# Mutations in an antibody Fv designed against a MoaD/ThiS family protein

The target was a MoaD/ThiS family protein from Halobacteriales.

Target sequence: MRTEFVLRGTLADAVDAGAEAVSLERDVAGETVGAAVETLTDAYPALEPLVLDSKGRLRAHLALRRDGEDVRDGAWLATPLAAGERLELEPGTKGGC

Starting Fv, numbered sequentially along each chain: VH: QVQLQESGPGLVAPSQSLSITCTVSGFSSTIYLDNWVRQPPGKGLEWLGMIASKGETYYNSALKSRLSISKDNSKSQVFLKMNSLHTDDTARYYCARIDKSEDIYWGQGTTLTVSS VL: DIVLTQSPASLSASVGETVTITCRASGNIFKSLAWYQQKQGKSPQLLVYYARYLEDGVPSRFSGSGSGTQYSLKINSLQPEDFGSYYCQHFYSLPWTFGGGTKLEIK

This is the structural model for those sequences.
């Protein structure tokens, strides 16, 4: 299904140097946020260490939002994904000040 | 230190209902997933369901008509309720919490025996 | 529901051998797979997360691999403390499910 990824901060910079935000569209073969994350990191390997920690977890300070809601408020990577939905990836609250 | 402890009735008769309480201590985050898992004697692990920190619940498809997961945040407790017990519900019941860092913390489990 | 099929169901091996346990998913789980070890009478303990990442404190003789529908846990140079049961578990979609388990016995 067609999915828009909005990357912010250091994630955006890793894809397009100097950018504060980047919007990418990709076809995601699966039906959950987890499938979308794998699709993104497979397409952009430089993103994997920015999205996952050394133990393969979503980085604790990374916000991952589907339709404005953080997936950690629901079923995390198992959160369902509908066609045309937008996933936002924003690095941590430490940088927000 | 994060600690989870299950407490339950130990022994119940068939057709009755089960209520197991998981008490969580040493945990400071407001973001977590609480899971229930059971294991019949000599058999494998079976995921029963989970409750998210904001209260959304998710259940094992085969058991969902008999299951209810709830919580009381003021007591740091999560509850598993199961109706219409059968002898095959005899198992060790675990609670497990996944935190914001996706670290998982298991209780020691509590044994339920369903017998006449 | 995603069904996880583990093989073998049981396995006996000698100390120092290398063993491989497999987990096959009924559909693509996009590397959303964990491996657990369970000693008799104990709670499950996480070994591997997201198909290939070792948990802190897990010996490097353990390794996970796979993608799509095919996943493996490999134990090099088997040690006496490695006996027990091993389970794969996916977290790709709801409901979450476990594989049927593999009982590893050390001769």
């Amino acid at each position: 299904m067609r999915t828009e990824f909005v990357l912010r901060g250091t994630l955006a910079d890793a894809v397009d140097a100097g950018a504060e935000a980047v919007s990418l569209e990709r076809d995601v073969a699966g039906e959950t946020v987890g499938a979308a994350v794998e699709t993104l990191t497979d397409a952009y390997p430089a993103l994997e260490p920015l999205v996952l920690d050394s133990k393969g977890r979503l980085r604790a300070h990374l916000a991952l939002r589907r339709d404005g809601e953080d997936v950690r408020d629901g079923a995390w990577l198992a959160t369902p994904l509908a066609a045309g939905e937008r996933l936002e990836l924003e690095p941590g609250t430490k940088g927000g000040c | 230190q994060v600690q989870l402890q299950e407490s339950g009735p130990g022994l119940v008769a068939p057709s009755q209902s089960l209520s197991i309480t998981c008490t969580v201590s040493g945990f400071s985050s407001t973001i977590y997933l609480d899971n229930w898992v059971r294991q019949p004697p000599g058999k494998g692990l079976e995921w029963l369901g989970m409750i998210a920190s904001k209260g959304e619940t998710y259940y094992n498809s085969a058991l969902k008509s008999r299951l209810s997961i709830s919580k009381d945040n003021s007591k740091s407790q999560v509850f598993l309720k199961m109706n219409s017990l059968h002898t095959d519900d005899t198992a060790r019941y675990y609670c497990a919490r996944i935190d914001k860092s996706e670290d998982i913390y298991w209780g020691q489990g509590t044994t339920l025996t369903v017998s006449s | 529901d995603i069904v996880l099929t583990q093989s073998p169901a049981s396995l006996s091996a000698s100390v120092g051998e290398t063993v491989t346990i497999t987990c096959r998913a009924s559909g693509n789980i996009f590397k959303s797979l964990a491996w657990y070890q369970q000693k008799q009478g104990k709670s499950p303990q996480l070994l591997v997360y997201y198909a290939r990442y070792l948990e802190d404190g897990v010996p490097s003789r353990f390794s996970g691999s796979g993608s799509g529908t095919q996943y493996s846990l490999k134990i090099n140079s088997l040690q006496p403390e490695d006996f027990g049961s091993y389970y794969c578990q996916h977290f790709y979609s709801l409901p979450w499910t476990f594989g049927g388990g593999t009982k590893l016995e050390i001769k």

None of these binders was made or assayed, and all structures and binding effects are predictions.

## The light-chain framework, CDR-H3 and CDR-L1

Trial 1 introduced light-chain Y49L, replacing a framework tyrosine that lay against target G56 and R57. The modelled interaction became stronger, and the variant became the incumbent. Leucine kept only the contact with target R57, but light-chain Y50 now reached target R57 and L77, and heavy-chain S101 replaced E102 in a backbone hydrogen bond to target R57. Other contacts were lost, including the salt bridge from heavy-chain D103 to target K55, so any benefit may have come from neighbours resettling.

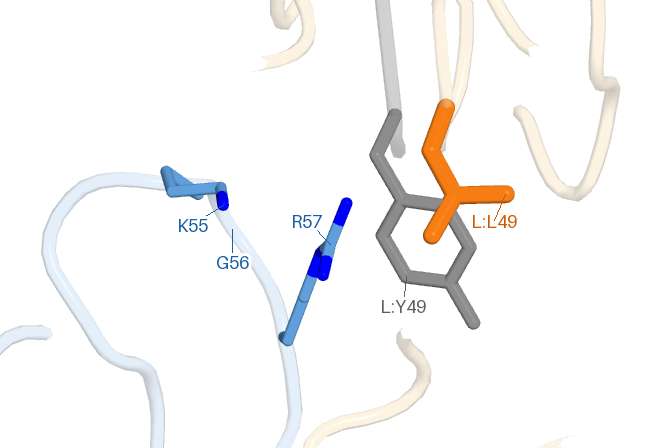
Light-chain Y49L beside target K55, G56 and R57, with the old side chain gray, the new one orange and target residues blue. These views use one predicted model apiece and draw its polar contacts as dashes; the text counts only contacts that most of the models share.

Trial 2 combined heavy-chain K100S + light-chain F30G. The lysine had hydrogen-bonded to the backbone of target A60, close to the like-charged R72, and the phenylalanine had covered target A29, G30, A35 and E38. The pair weakened the modelled interaction and was dropped. Serine only grazed target W76, and glycine scarcely reached target E38. Lost aromatic packing was a plausible cause, although neither mutation was tried alone.

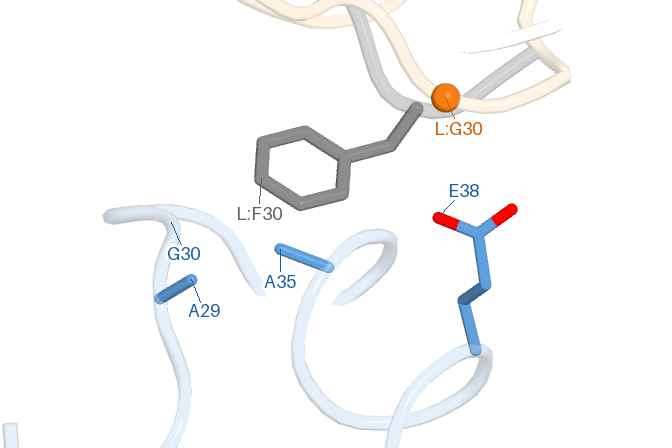
Light-chain F30G with target A29, G30, A35 and E38.

In trial 3, heavy-chain E102G + light-chain S32N, the glutamate had rested on target R57 and W76 and hydrogen-bonded to the backbone of L58, while the serine had no stable contact. A stronger modelled interaction followed, and both mutations were kept. Glycine made a backbone hydrogen bond to target R57, asparagine reached target G34, and heavy-chain D103 regained its salt bridge to target K55. A more flexible CDR-H3 or better filling beside target G34 could each have helped.

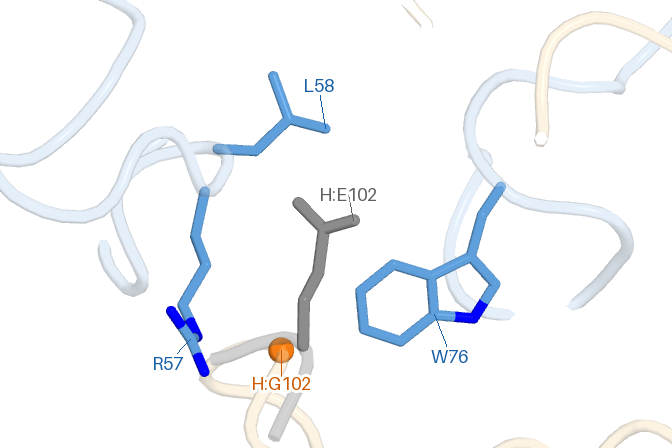
Heavy-chain E102G with target R57, L58 and W76.

Trial 4, light-chain L49Y, restored the tyrosine where leucine by then touched target G56 and R57. The modelled interaction was essentially unchanged, and the incumbent kept leucine. Tyrosine contacted the same residues, suggesting that either side chain served in this background.

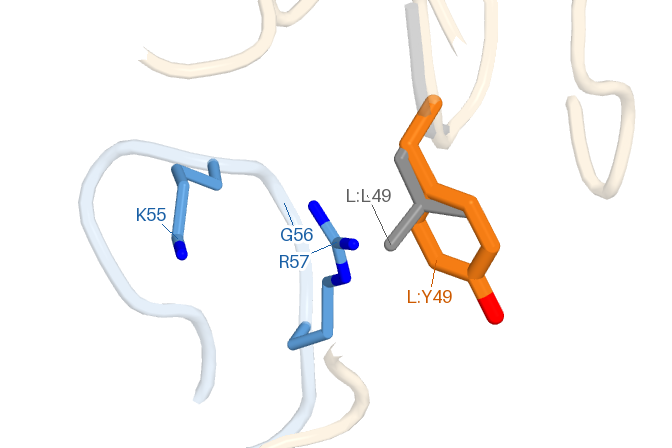
Light-chain L49Y with target K55, G56 and R57.

## The light-chain loops

Trial 5 paired light-chain Y92L + L94I in CDR-L3. The tyrosine had contacted target T32 and A35, hydrogen-bonding to the backbone of target E31 and, through its own backbone, to T32. The leucine had touched target A78. This strengthened the modelled interaction and gave a new incumbent. Light-chain L92 lost the bond to target E31, kept that to T32 and settled on G34 and A35, while light-chain I94 stayed on target A78. Heavy-chain M50 and Y58 also recovered contacts around target A75. Leucine may have fitted the small helix residues better, but the two mutations were not separated.

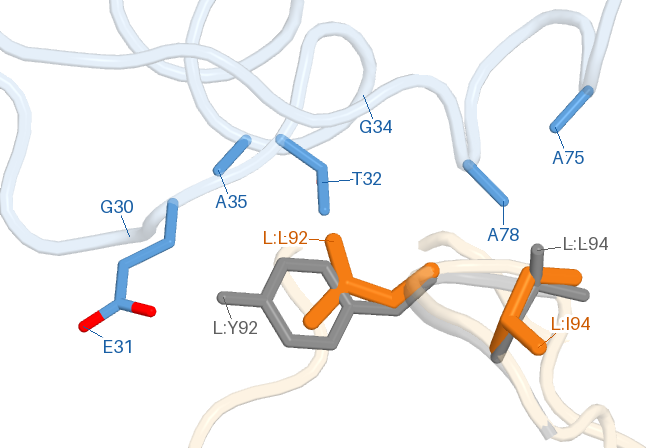
Light-chain Y92L + L94I with target G30, E31, T32, G34, A35, A75 and A78.

Trial 6, light-chain Y53L, replaced a CDR-L2 tyrosine that hydrogen-bonded to target E48 and lay along L52, S54, K55 and G56. The modelled interaction grew much weaker, and the mutation was discarded. Leucine touched only target K55 and G56. It probably lacked both the ring's breadth to cover the loop and the hydroxyl to engage the carboxylate.

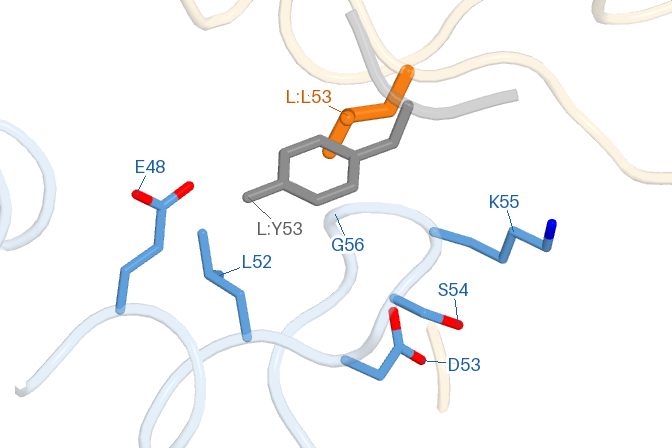
Light-chain Y53L with target E48 and L52 through G56.

Trial 7 made light-chain N32D + R52N. The asparagine had sat against target G34 and hydrogen-bonded to its backbone, and the arginine had formed a salt bridge with target E48. The result was a far weaker modelled interaction, so the incumbent stood. The complex could not be placed reliably, leaving the new contacts unknown. Both mutations made the binder more negative near target E38 and E48, which may have been unfavorable.

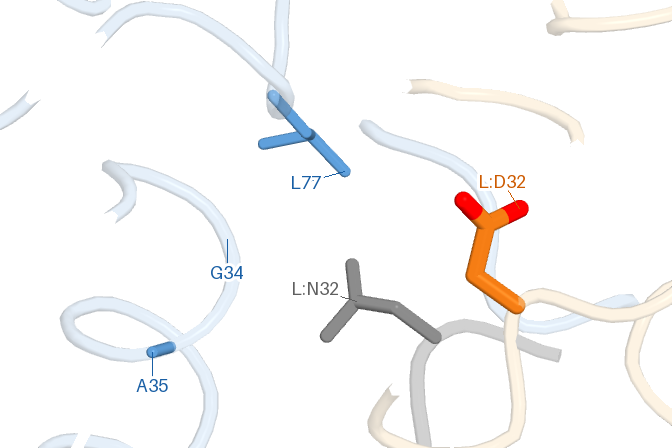
Light-chain N32D with target G34, A35 and L77.

## The heavy-chain loops and CDR-L2

Trial 8 tested heavy-chain K54N + K100Y. The first lysine had formed a salt bridge with target D73, and the second by then only brushed target A60, R72 and W76. The modelled interaction held about level, and neither mutation was adopted. Asparagine hydrogen-bonded to the backbone of target D73, while tyrosine leaned on target A60 and bonded through its backbone to R72. These gains may have offset the loss of the salt bridge and of some heavy-chain Y58 contacts.

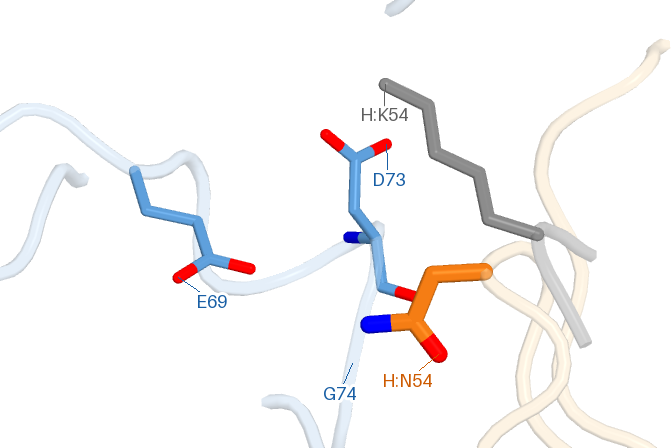
Heavy-chain K54N with target E69, D73 and G74.

In trial 9, heavy-chain G102D + light-chain Y50L, the glycine had supplied a backbone hydrogen bond to target R57, and the tyrosine had covered target L52 and G56. Together they made the modelled interaction weaker and were set aside. Both new residues preserved those contacts, and aspartate added packing on target R57, but light-chain L49 and L92 slipped off target G56 and G34, respectively. The contacts did not reveal which mutation was responsible.

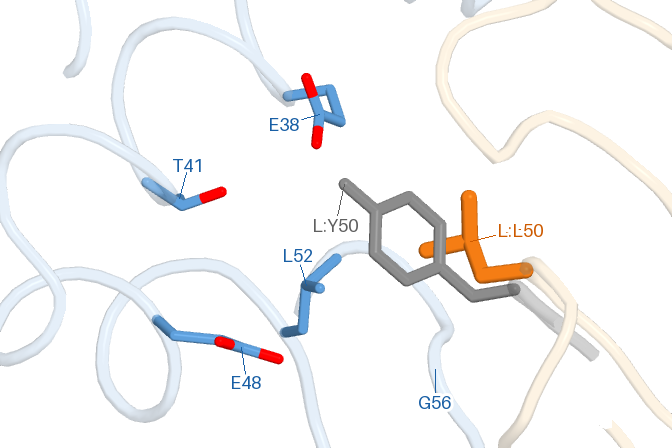
Light-chain Y50L with target E38, T41, E48, L52 and G56.

Trial 10, light-chain Y53V, returned to the tyrosine spanning target E48 and the loop from L52 to G56. The modelled interaction weakened sharply, and the tyrosine stayed. Valine reached only target K55, and light-chain N32 lost its hydrogen bond to target G34. As with leucine, an aliphatic side chain apparently could not replace the ring and its hydroxyl.

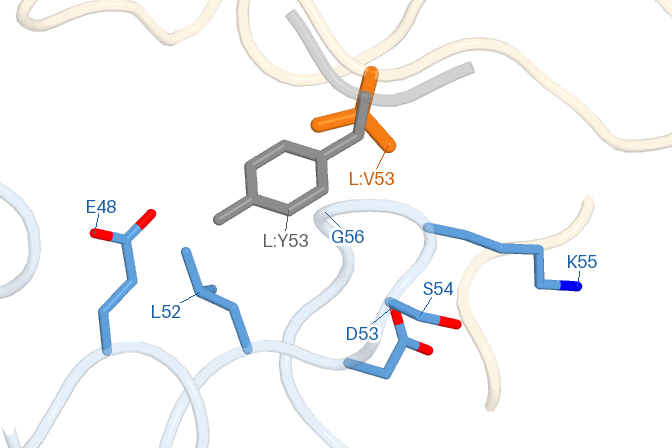
Light-chain Y53V with target E48 and L52 through G56.

Trial 11 introduced heavy-chain I98N, where isoleucine had rested against target W76. Little changed in the modelled interaction, and the incumbent was retained. Asparagine made only marginal contact with the tryptophan, so this hydrophobic packing probably contributed little.

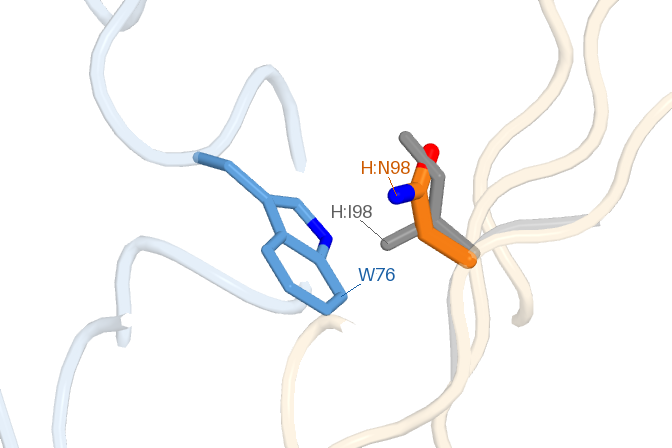
Heavy-chain I98N with target W76.

## CDR-L1 and the second loop of each chain

Trial 12, light-chain F30I, altered only the phenylalanine covering target A29, G30, A35 and E38. The modelled interaction was far weaker, and the variant was rejected. No dependable binding orientation emerged. Together with trial 2, this suggested that the shallow patch suited a flat ring. Isoleucine's branch near the backbone may also have fitted poorly, which could explain why it fared worse than the glycine-containing pair.

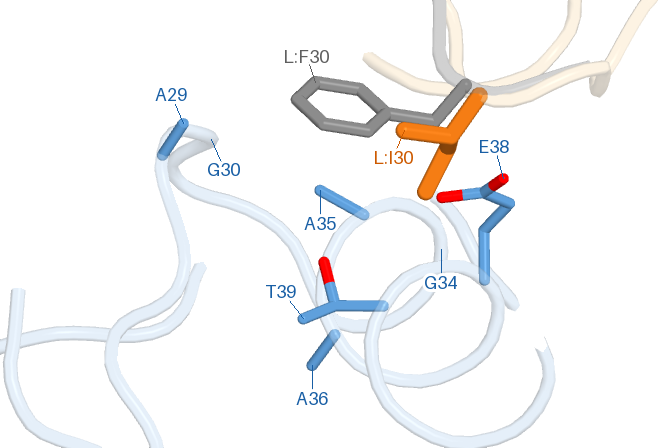
Light-chain F30I laid onto the earlier design's pose, with target A29, G30, G34, A35, A36, E38 and T39.

Trial 13 combined heavy-chain A52N + light-chain R52K. The alanine had touched target G74, and the arginine had paired with target E48. The modelled interaction stayed much as before, and the pair was not carried forward. Lysine preserved the salt bridge, suggesting that either positive side chain could serve. Asparagine hydrogen-bonded to the backbone of target D73 and G74, a gain perhaps cancelled as heavy-chain M50 and Y58 lost contacts with target A75.

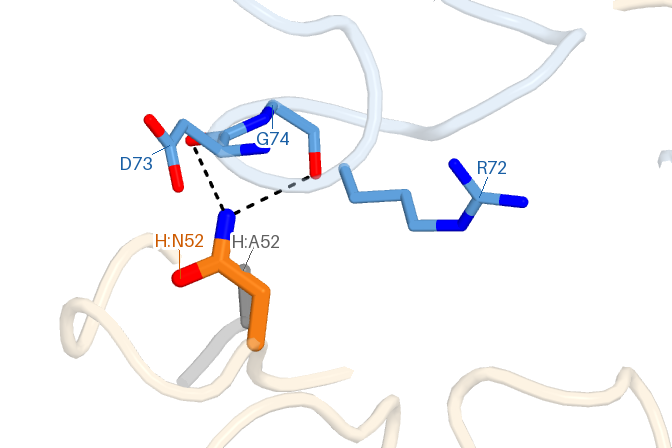
Heavy-chain A52N with target R72, D73 and G74.

In trial 14, light-chain D56E lengthened an aspartate that lay against target K55 in a salt bridge. This had no clear effect on the modelled interaction, and the aspartate remained. Glutamate hardly contacted the lysine. The bridge may have been dispensable because heavy-chain D103 also paired with target K55.

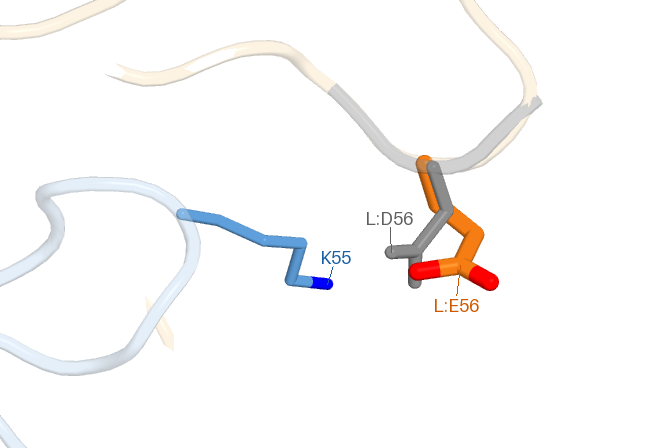
Light-chain D56E with target K55.

Trial 15, heavy-chain Y58L, replaced a tyrosine that covered target G74 and A75 and hydrogen-bonded to the A75 backbone. The modelled interaction became weaker, leaving the incumbent in place. Leucine only skimmed target A75, and was presumably too short to cover this helical turn, besides lacking a hydroxyl.

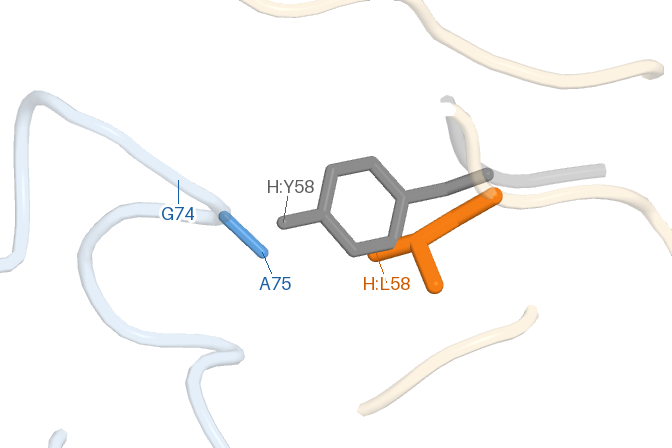
Heavy-chain Y58L with target G74 and A75.

## The interface as a whole

The best design came from trial 5 and carried heavy-chain E102G and light-chain S32N + Y49L + Y92L + L94I. Its modelled interaction was far stronger than that of the starting Fv, and its interface was predicted with confidence.

Final Fv: VH: QVQLQESGPGLVAPSQSLSITCTVSGFSSTIYLDNWVRQPPGKGLEWLGMIASKGETYYNSALKSRLSISKDNSKSQVFLKMNSLHTDDTARYYCARIDKSGDIYWGQGTTLTVSS VL: DIVLTQSPASLSASVGETVTITCRASGNIFKNLAWYQQKQGKSPQLLVLYARYLEDGVPSRFSGSGSGTQYSLKINSLQPEDFGSYYCQHFLSIPWTFGGGTKLEIK

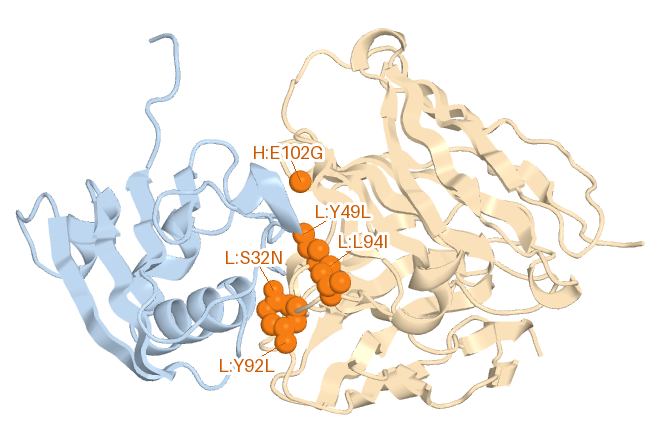
The final complex, with the target pale blue, the binder pale orange and side chains that differ from the start shown as orange spheres.

The predictions favored aromatic side chains over the target's glycine-containing patches: light-chain F30 on target A29, G30, A35 and E38; light-chain Y53 along target L52 to G56, with its hydroxyl at E48; and heavy-chain Y58 on target G74 and A75. Aliphatic replacements at these positions were the clearest changes to avoid.

On the evidence of paired mutations, the predictions also favored light-chain N32 and L92 beside target G34, light-chain I94 on target A78, glycine at heavy-chain 102 beside target R57, and a positive residue at light-chain 52 facing target E48. They disfavored light-chain N32D + R52N and heavy-chain G102D + light-chain Y50L. Acidic heavy-chain D103 and light-chain E55 paired with target R57 but were never varied. Light-chain 49 and 56 and heavy-chain 98 tolerated the alternatives tried in the later designs.